# A nanobody against an archaeal SRP19, change by change

The target is the signal recognition particle 19 kDa protein (SRP19) of a Thermoproteota archaeon: MKVRDFIIIWPVYLEASLSRKEGRRVPLKIAIEKVKIEEIALAASQLNYKVEIIPDKAYPRCWWIKGCVKLYPKKEKKNDLLKKIAIRIKENRSKSILRHSFR

The starting design is a nanobody: DVQLVESGGGLVQPGGSLRLSCAASESISRFYAMAWYRQGPGEQRELVAVIFSPGRTYYADSVKGRFTISRDNAKNMVYLLMSNLRPEDTAVYYCNRLSGDPWGQGTQVTVSS

The site combines a helical stretch of the target (I37, E38, A41, L42, S45, Q46), a strand (K50 to I53) and loop residues, including K36, P55 and I97 to S101. All structures and outcomes here come from computer models, and none has been measured.

At the start, binder Y32 in CDR1 lies against target I37, E38, I53 and P55. In CDR2, F52 meets target E38 and I53, while G55 and T57 form backbone hydrogen bonds with target S101 and R99. Binder Y58 touches target L42 and I97 and hydrogen-bonds to Q46, and CDR3 reaches the helix through position 98.

Residues are numbered sequentially along each chain, not by an antibody scheme. Every change is made to the binder and compared with the best design so far.

## Step 1: L98F

Binder L98, in CDR3, rests against A41 and S45 on the target helix. This step replaces it with the larger, aromatic phenylalanine.

The new design ranks better and becomes the best design so far. F98 covers the same residues, and binder T57 gains a hydrogen bond to the backbone of target R99. Alanine and serine have small side chains, so they plausibly leave room for a ring to lie against the helix.

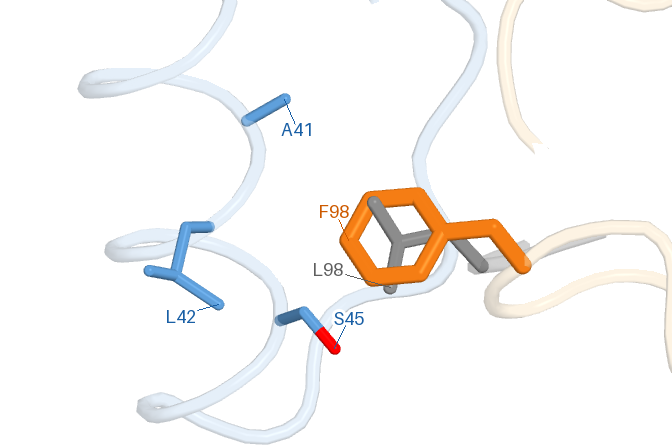
L98F beside target A41, L42 and S45, with the old side chain in gray, the new one in orange and the target's residues in blue. Here and below, any dashes link polar atoms that lie close in one sampled model; the discussion ignores those that don't recur across predictions.

## Step 2: S99T

Binder S99 in CDR3 only grazes K50 and V51 on the target strand. Threonine keeps its hydroxyl and adds a methyl group.

The variant is predicted to bind more weakly, so serine stays. T99 brushes only V51. Farther away, binder F52 loses a contact with target L98, and T57 loses its newly gained hydrogen bond. A branched side chain may sit awkwardly beside the strand and nudge the whole binder.

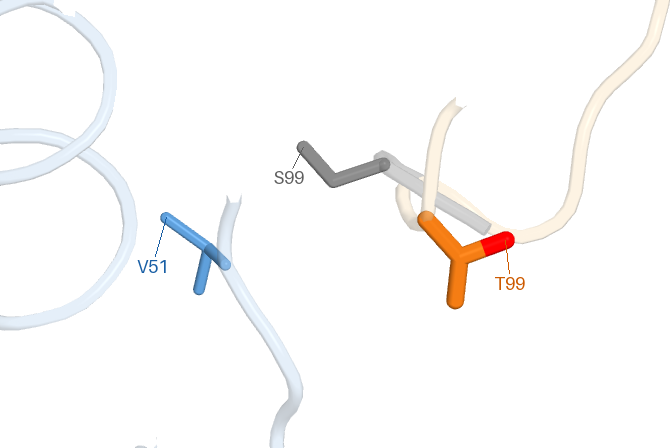
S99T near target V51, with the old binder laid onto the new pose.

## Step 3: F98A

Binder F98 lies over target A41 and S45. Alanine trims it to a methyl group.

This design ranks far lower, and F98 is kept. The binder can no longer be placed on the target with confidence, so there are no new contacts to interpret. Since both leucine and phenylalanine support a bound model, the position probably needs more nonpolar bulk than alanine offers.

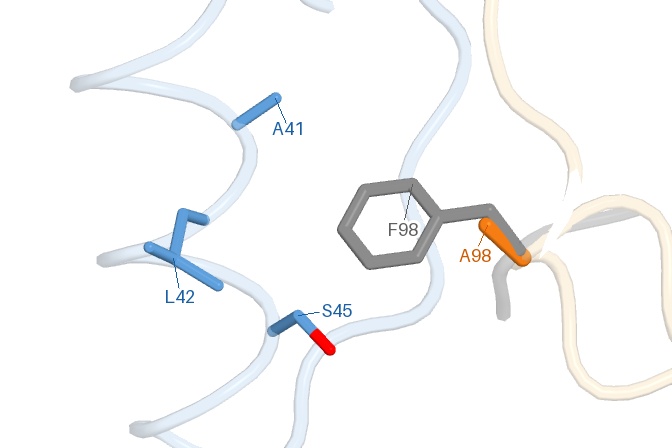
F98A with target A41, L42 and S45, the variant laid onto the earlier design's pose.

## Step 4: D101L

Binder D101, in CDR3, forms a salt bridge with target K50. Leucine is similar in shape but nonpolar.

The change is computed to be strongly unfavorable and is dropped. L101 makes no consistent contact with the target, and binder F52 loses touch with target L98. The likely cost is the salt bridge, since a hydrocarbon side chain cannot pair with lysine's positive charge.

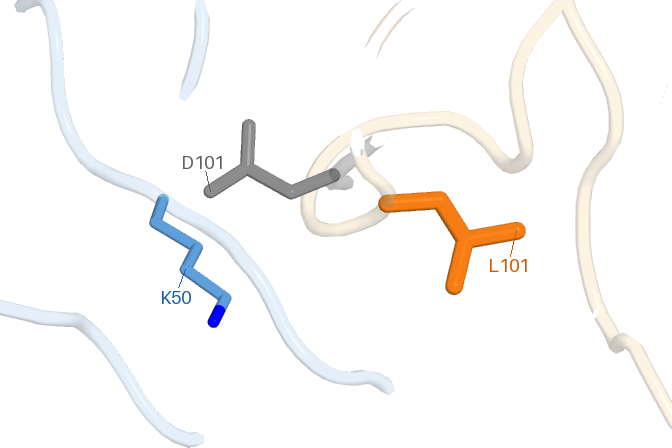
D101L and target K50.

## Step 5: Y58F

In CDR2, binder Y58 sits against target L42 and I97. Phenylalanine removes only its hydroxyl.

The result ranks worse, so tyrosine remains. F58 still meets L42 but not I97, and binder F52 again parts from target L98. The hydroxyl may help position the ring between helix and loop. It bonded to target Q46 in the starting model, although that bond is not evident in the best design so far.

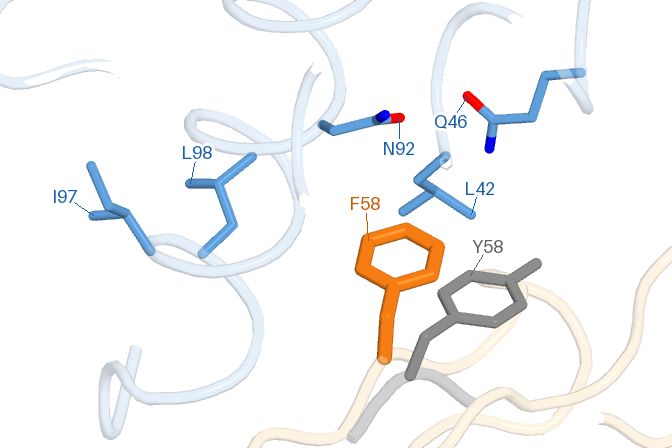
Y58F among target L42, Q46, N92, I97 and L98.

## Step 6: F98Y + D101H

This step alters both binder F98, which covers target A41 and S45, and binder D101, the partner of target K50. The ring gains a hydroxyl, and the acid becomes histidine.

The pair is expected to give a much weaker binder, and neither change is kept. No reliable bound arrangement emerges. Step 4 suggests that losing the acid could be enough to explain this, so the effect of tyrosine at 98 remains unknown.

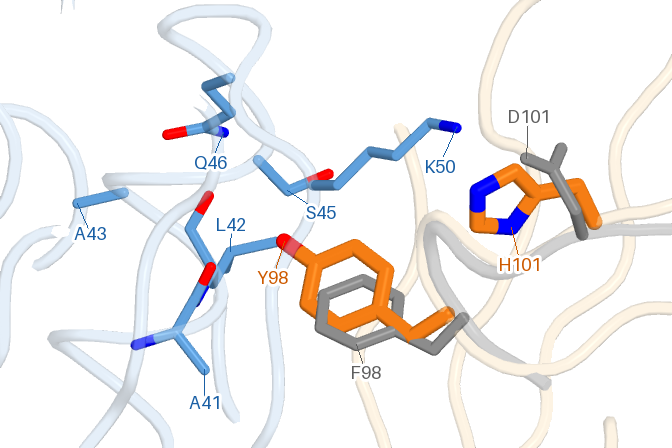
F98Y + D101H with target A41, L42, S45 and K50, the variant laid onto the earlier design's pose.

## Step 7: Y58R

Binder Y58, against the nonpolar target residues L42 and I97, now becomes arginine, which is long, flexible and positively charged.

The design ranks far worse and is set aside. Its position on the target is too uncertain for contacts to be read. Arginine is probably a poor substitute for a ring on this hydrophobic patch, and it adds positive charge near a loop that already carries target R99.

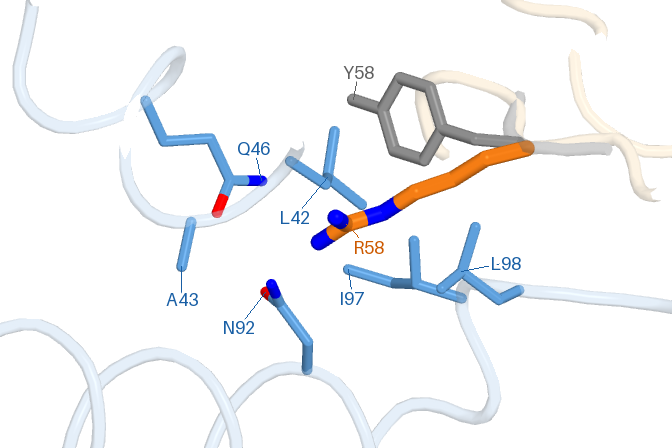
Y58R with target L42, Q46, I97 and L98, the variant laid onto the earlier design's pose.

## Step 8: Y32F + Y58W

Binder Y32 touches target I37, E38, I53 and P55 and hydrogen-bonds to E38, while Y58 touches target L42 and I97. The first loses its hydroxyl, and the second becomes the larger tryptophan.

Weaker binding is predicted, and both tyrosines stay. F32 keeps its packing but cannot form the hydrogen bond, and W58 reaches only L42. The contact from binder F52 to target L98 also goes, as does the extra bond from T57 to target R99. Either change could be responsible, though W58 loses I97 just as F58 does.

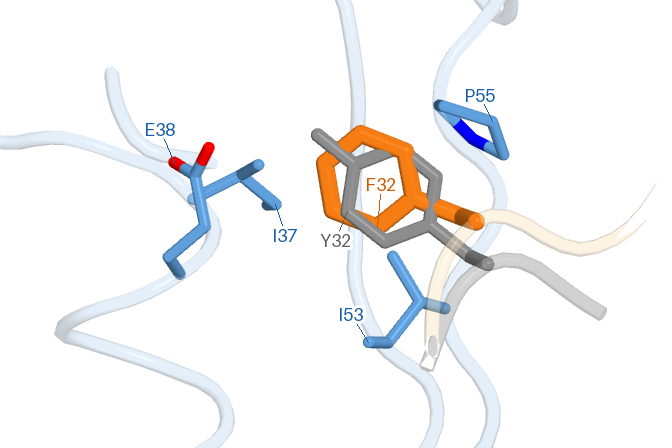
Y32F among target I37, E38, I53 and P55.

## Step 9: D101N

Binder D101, paired with target K50, is changed to asparagine. This preserves size and polarity while removing the charge.

The variant ranks lower, so aspartate is retained. N101 has no lasting contact with the target. Binder F52 loses target L98, and G55 loses its backbone bond to target S101. Asparagine costs less than leucine, perhaps because it is polar, but both results point to the negative charge as what matters.

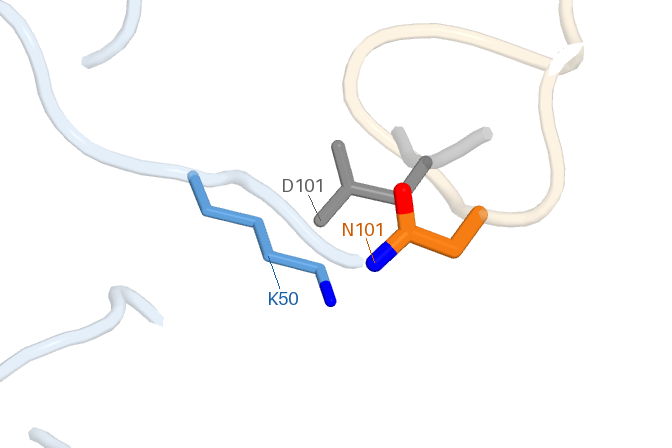
D101N and target K50.

## Step 10: R56L

In the best design so far, binder R56 in CDR2 lies close to target K36, putting like charges together. Leucine replaces it with a shorter, neutral side chain.

This design is predicted to bind more tightly and becomes the best design so far. L56 settles against target E38 and H100. The gain probably combines relief from repulsion with new packing. Even a charged residue such as glutamate has a hydrocarbon stem on which leucine can rest.

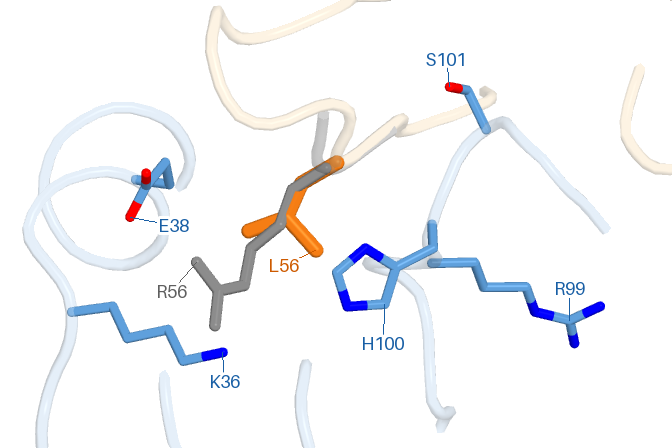
R56L with target K36, E38, R99, H100 and S101.

## Step 11: L56N + Y58V

Binder L56 contacts target E38 and H100, and Y58 contacts target L42 and I97. They become polar asparagine and small, branched valine, respectively.

Together the changes are computed to be highly unfavorable, and both are discarded. The model gives no trustworthy placement of the binder. Each change removes nonpolar surface from CDR2, a plausible cause, but their shares cannot be separated.

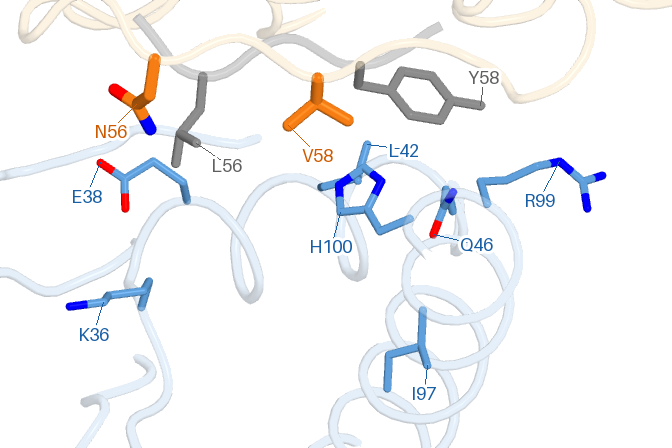
L56N + Y58V with target K36, E38, L42, I97 and H100.

## Step 12: T57L

Binder T57 pairs backbone to backbone with target R99, makes a further hydrogen bond to that residue's backbone and touches target S101. Leucine takes away the hydroxyl and adds bulk.

The ranking is about the same, so T57 stays. L57 keeps the backbone pairing and the S101 contact but loses the extra bond, while binder S99 gains a hydrogen bond to the backbone of target V51. Position 57 seems to work mainly through its backbone, which either residue supplies.

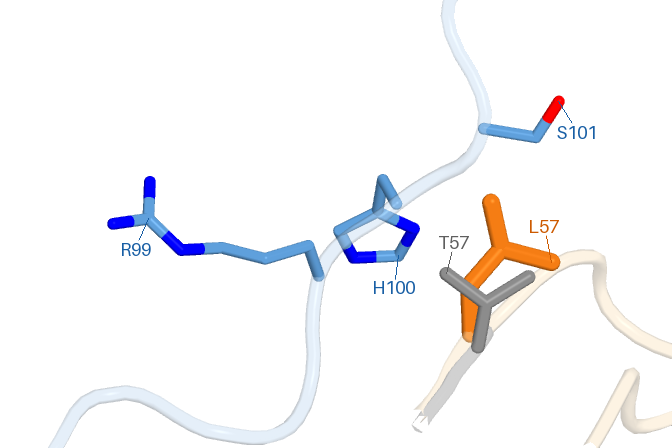
T57L beside target R99, H100 and S101.

## Step 13: Y59H + F98L

Binder Y59 in CDR2 makes only glancing contact with target I97, while F98 now lies against target A41, S45, V51 and I53. The first becomes histidine, and the second returns to leucine.

The combination ranks higher and takes over as the best design so far. H59 makes no regular contact with the target. L98 gives up the ring's packing but forms a backbone hydrogen bond with target V51, and binder F52 gains contact with target A41.

The smaller residue may let CDR3 settle along the target strand. Yet phenylalanine ranks better in step 1, so the preference may depend on the rest of the binder, or H59 may help indirectly. Neither change can be credited alone.

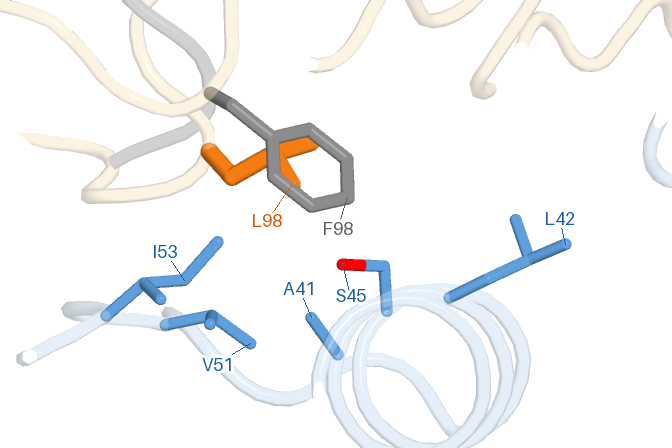
F98L with target A41, L42, S45, V51 and I53.

## Step 14: R97Y

Binder R97 in CDR3 just brushes target V51. Tyrosine exchanges its charged chain for an aromatic ring.

The variant is expected to be a weaker binder, and arginine is kept. Y97 has no stable contact with the target. So little contact is lost that it does not explain the result; an effect on the shape of CDR3 is one possibility.

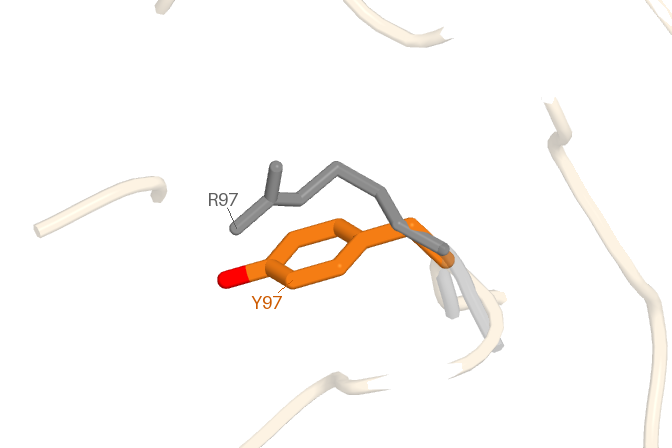
R97Y, with no target residue close enough to be drawn.

## Step 15: T57L

Leucine is tried again at binder position 57, now in the design carrying H59 and L98. Here T57 has its backbone pairing with target R99 and the additional bond to that residue's backbone.

Predicted binding is essentially unchanged, and threonine remains. L57 preserves the pairing, drops the additional bond and touches target S101. As in step 12, the backbone appears to matter more than the side chain.

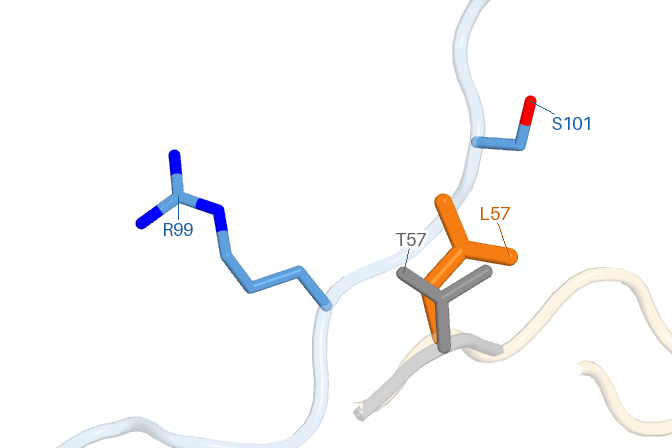
T57L beside target R99 and S101.

## Step 16: Y58K

Binder Y58 still rests on target L42 and I97. Lysine replaces its ring with a flexible chain ending in a positive charge.

The design ranks much lower, so Y58 stays. The model cannot settle on a bound position. As with arginine, the likely problem is trading a flat aromatic surface for a charge on a hydrophobic patch.

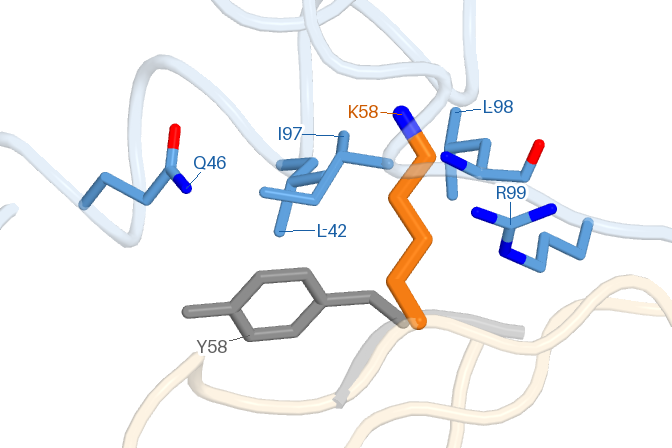
Y58K with target L42, Q46, I97, L98 and R99, the variant laid onto the earlier design's pose.

## The best design and what the target favors

The best design overall comes from step 13: DVQLVESGGGLVQPGGSLRLSCAASESISRFYAMAWYRQGPGEQRELVAVIFSPGLTYHADSVKGRFTISRDNAKNMVYLLMSNLRPEDTAVYYCNRLSGDPWGQGTQVTVSS

It ranks far better than the start, and its interface is modelled with confidence. Because position 98 has returned to leucine, it differs from the start only by R56L + Y59H.

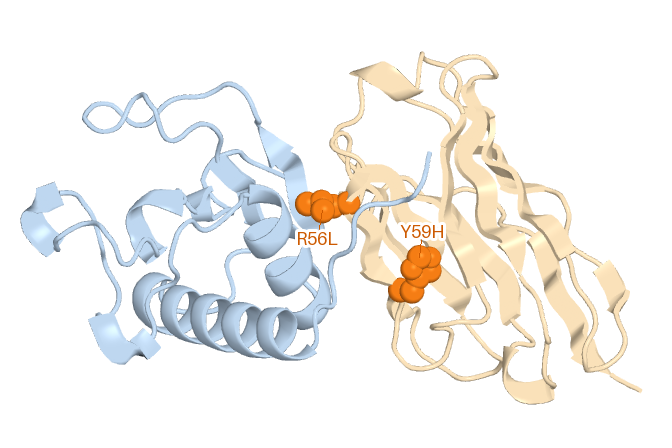
The final complex, with the target in pale blue, the binder in pale orange and the side chains that differ from the start as orange spheres.

The predictions favor a binder with aromatic residues against the target helix and backbone hydrogen bonds on either side. Binder G55 and T57 bond to target S101 and R99, while binder L98 and S99 bond to target V51. Binder Y32 and F52 pack around target E38 and I53, although F52 is never varied and Y32 is changed only in a pair.

The clearest side-chain preferences are tyrosine at binder position 58, against target L42 and I97, and aspartate at 101, opposite target K50. Position 56 favors leucine over arginine near target K36. Position 98 suits a sizeable nonpolar residue, leucine or phenylalanine depending on context, and 57 accepts threonine or leucine. Serine is preferred to threonine at 99, and arginine to tyrosine at 97.

Above all, the predictions argue against placing a positive charge at binder position 56 or 58, removing the negative charge at 101, or shrinking 98 to alanine.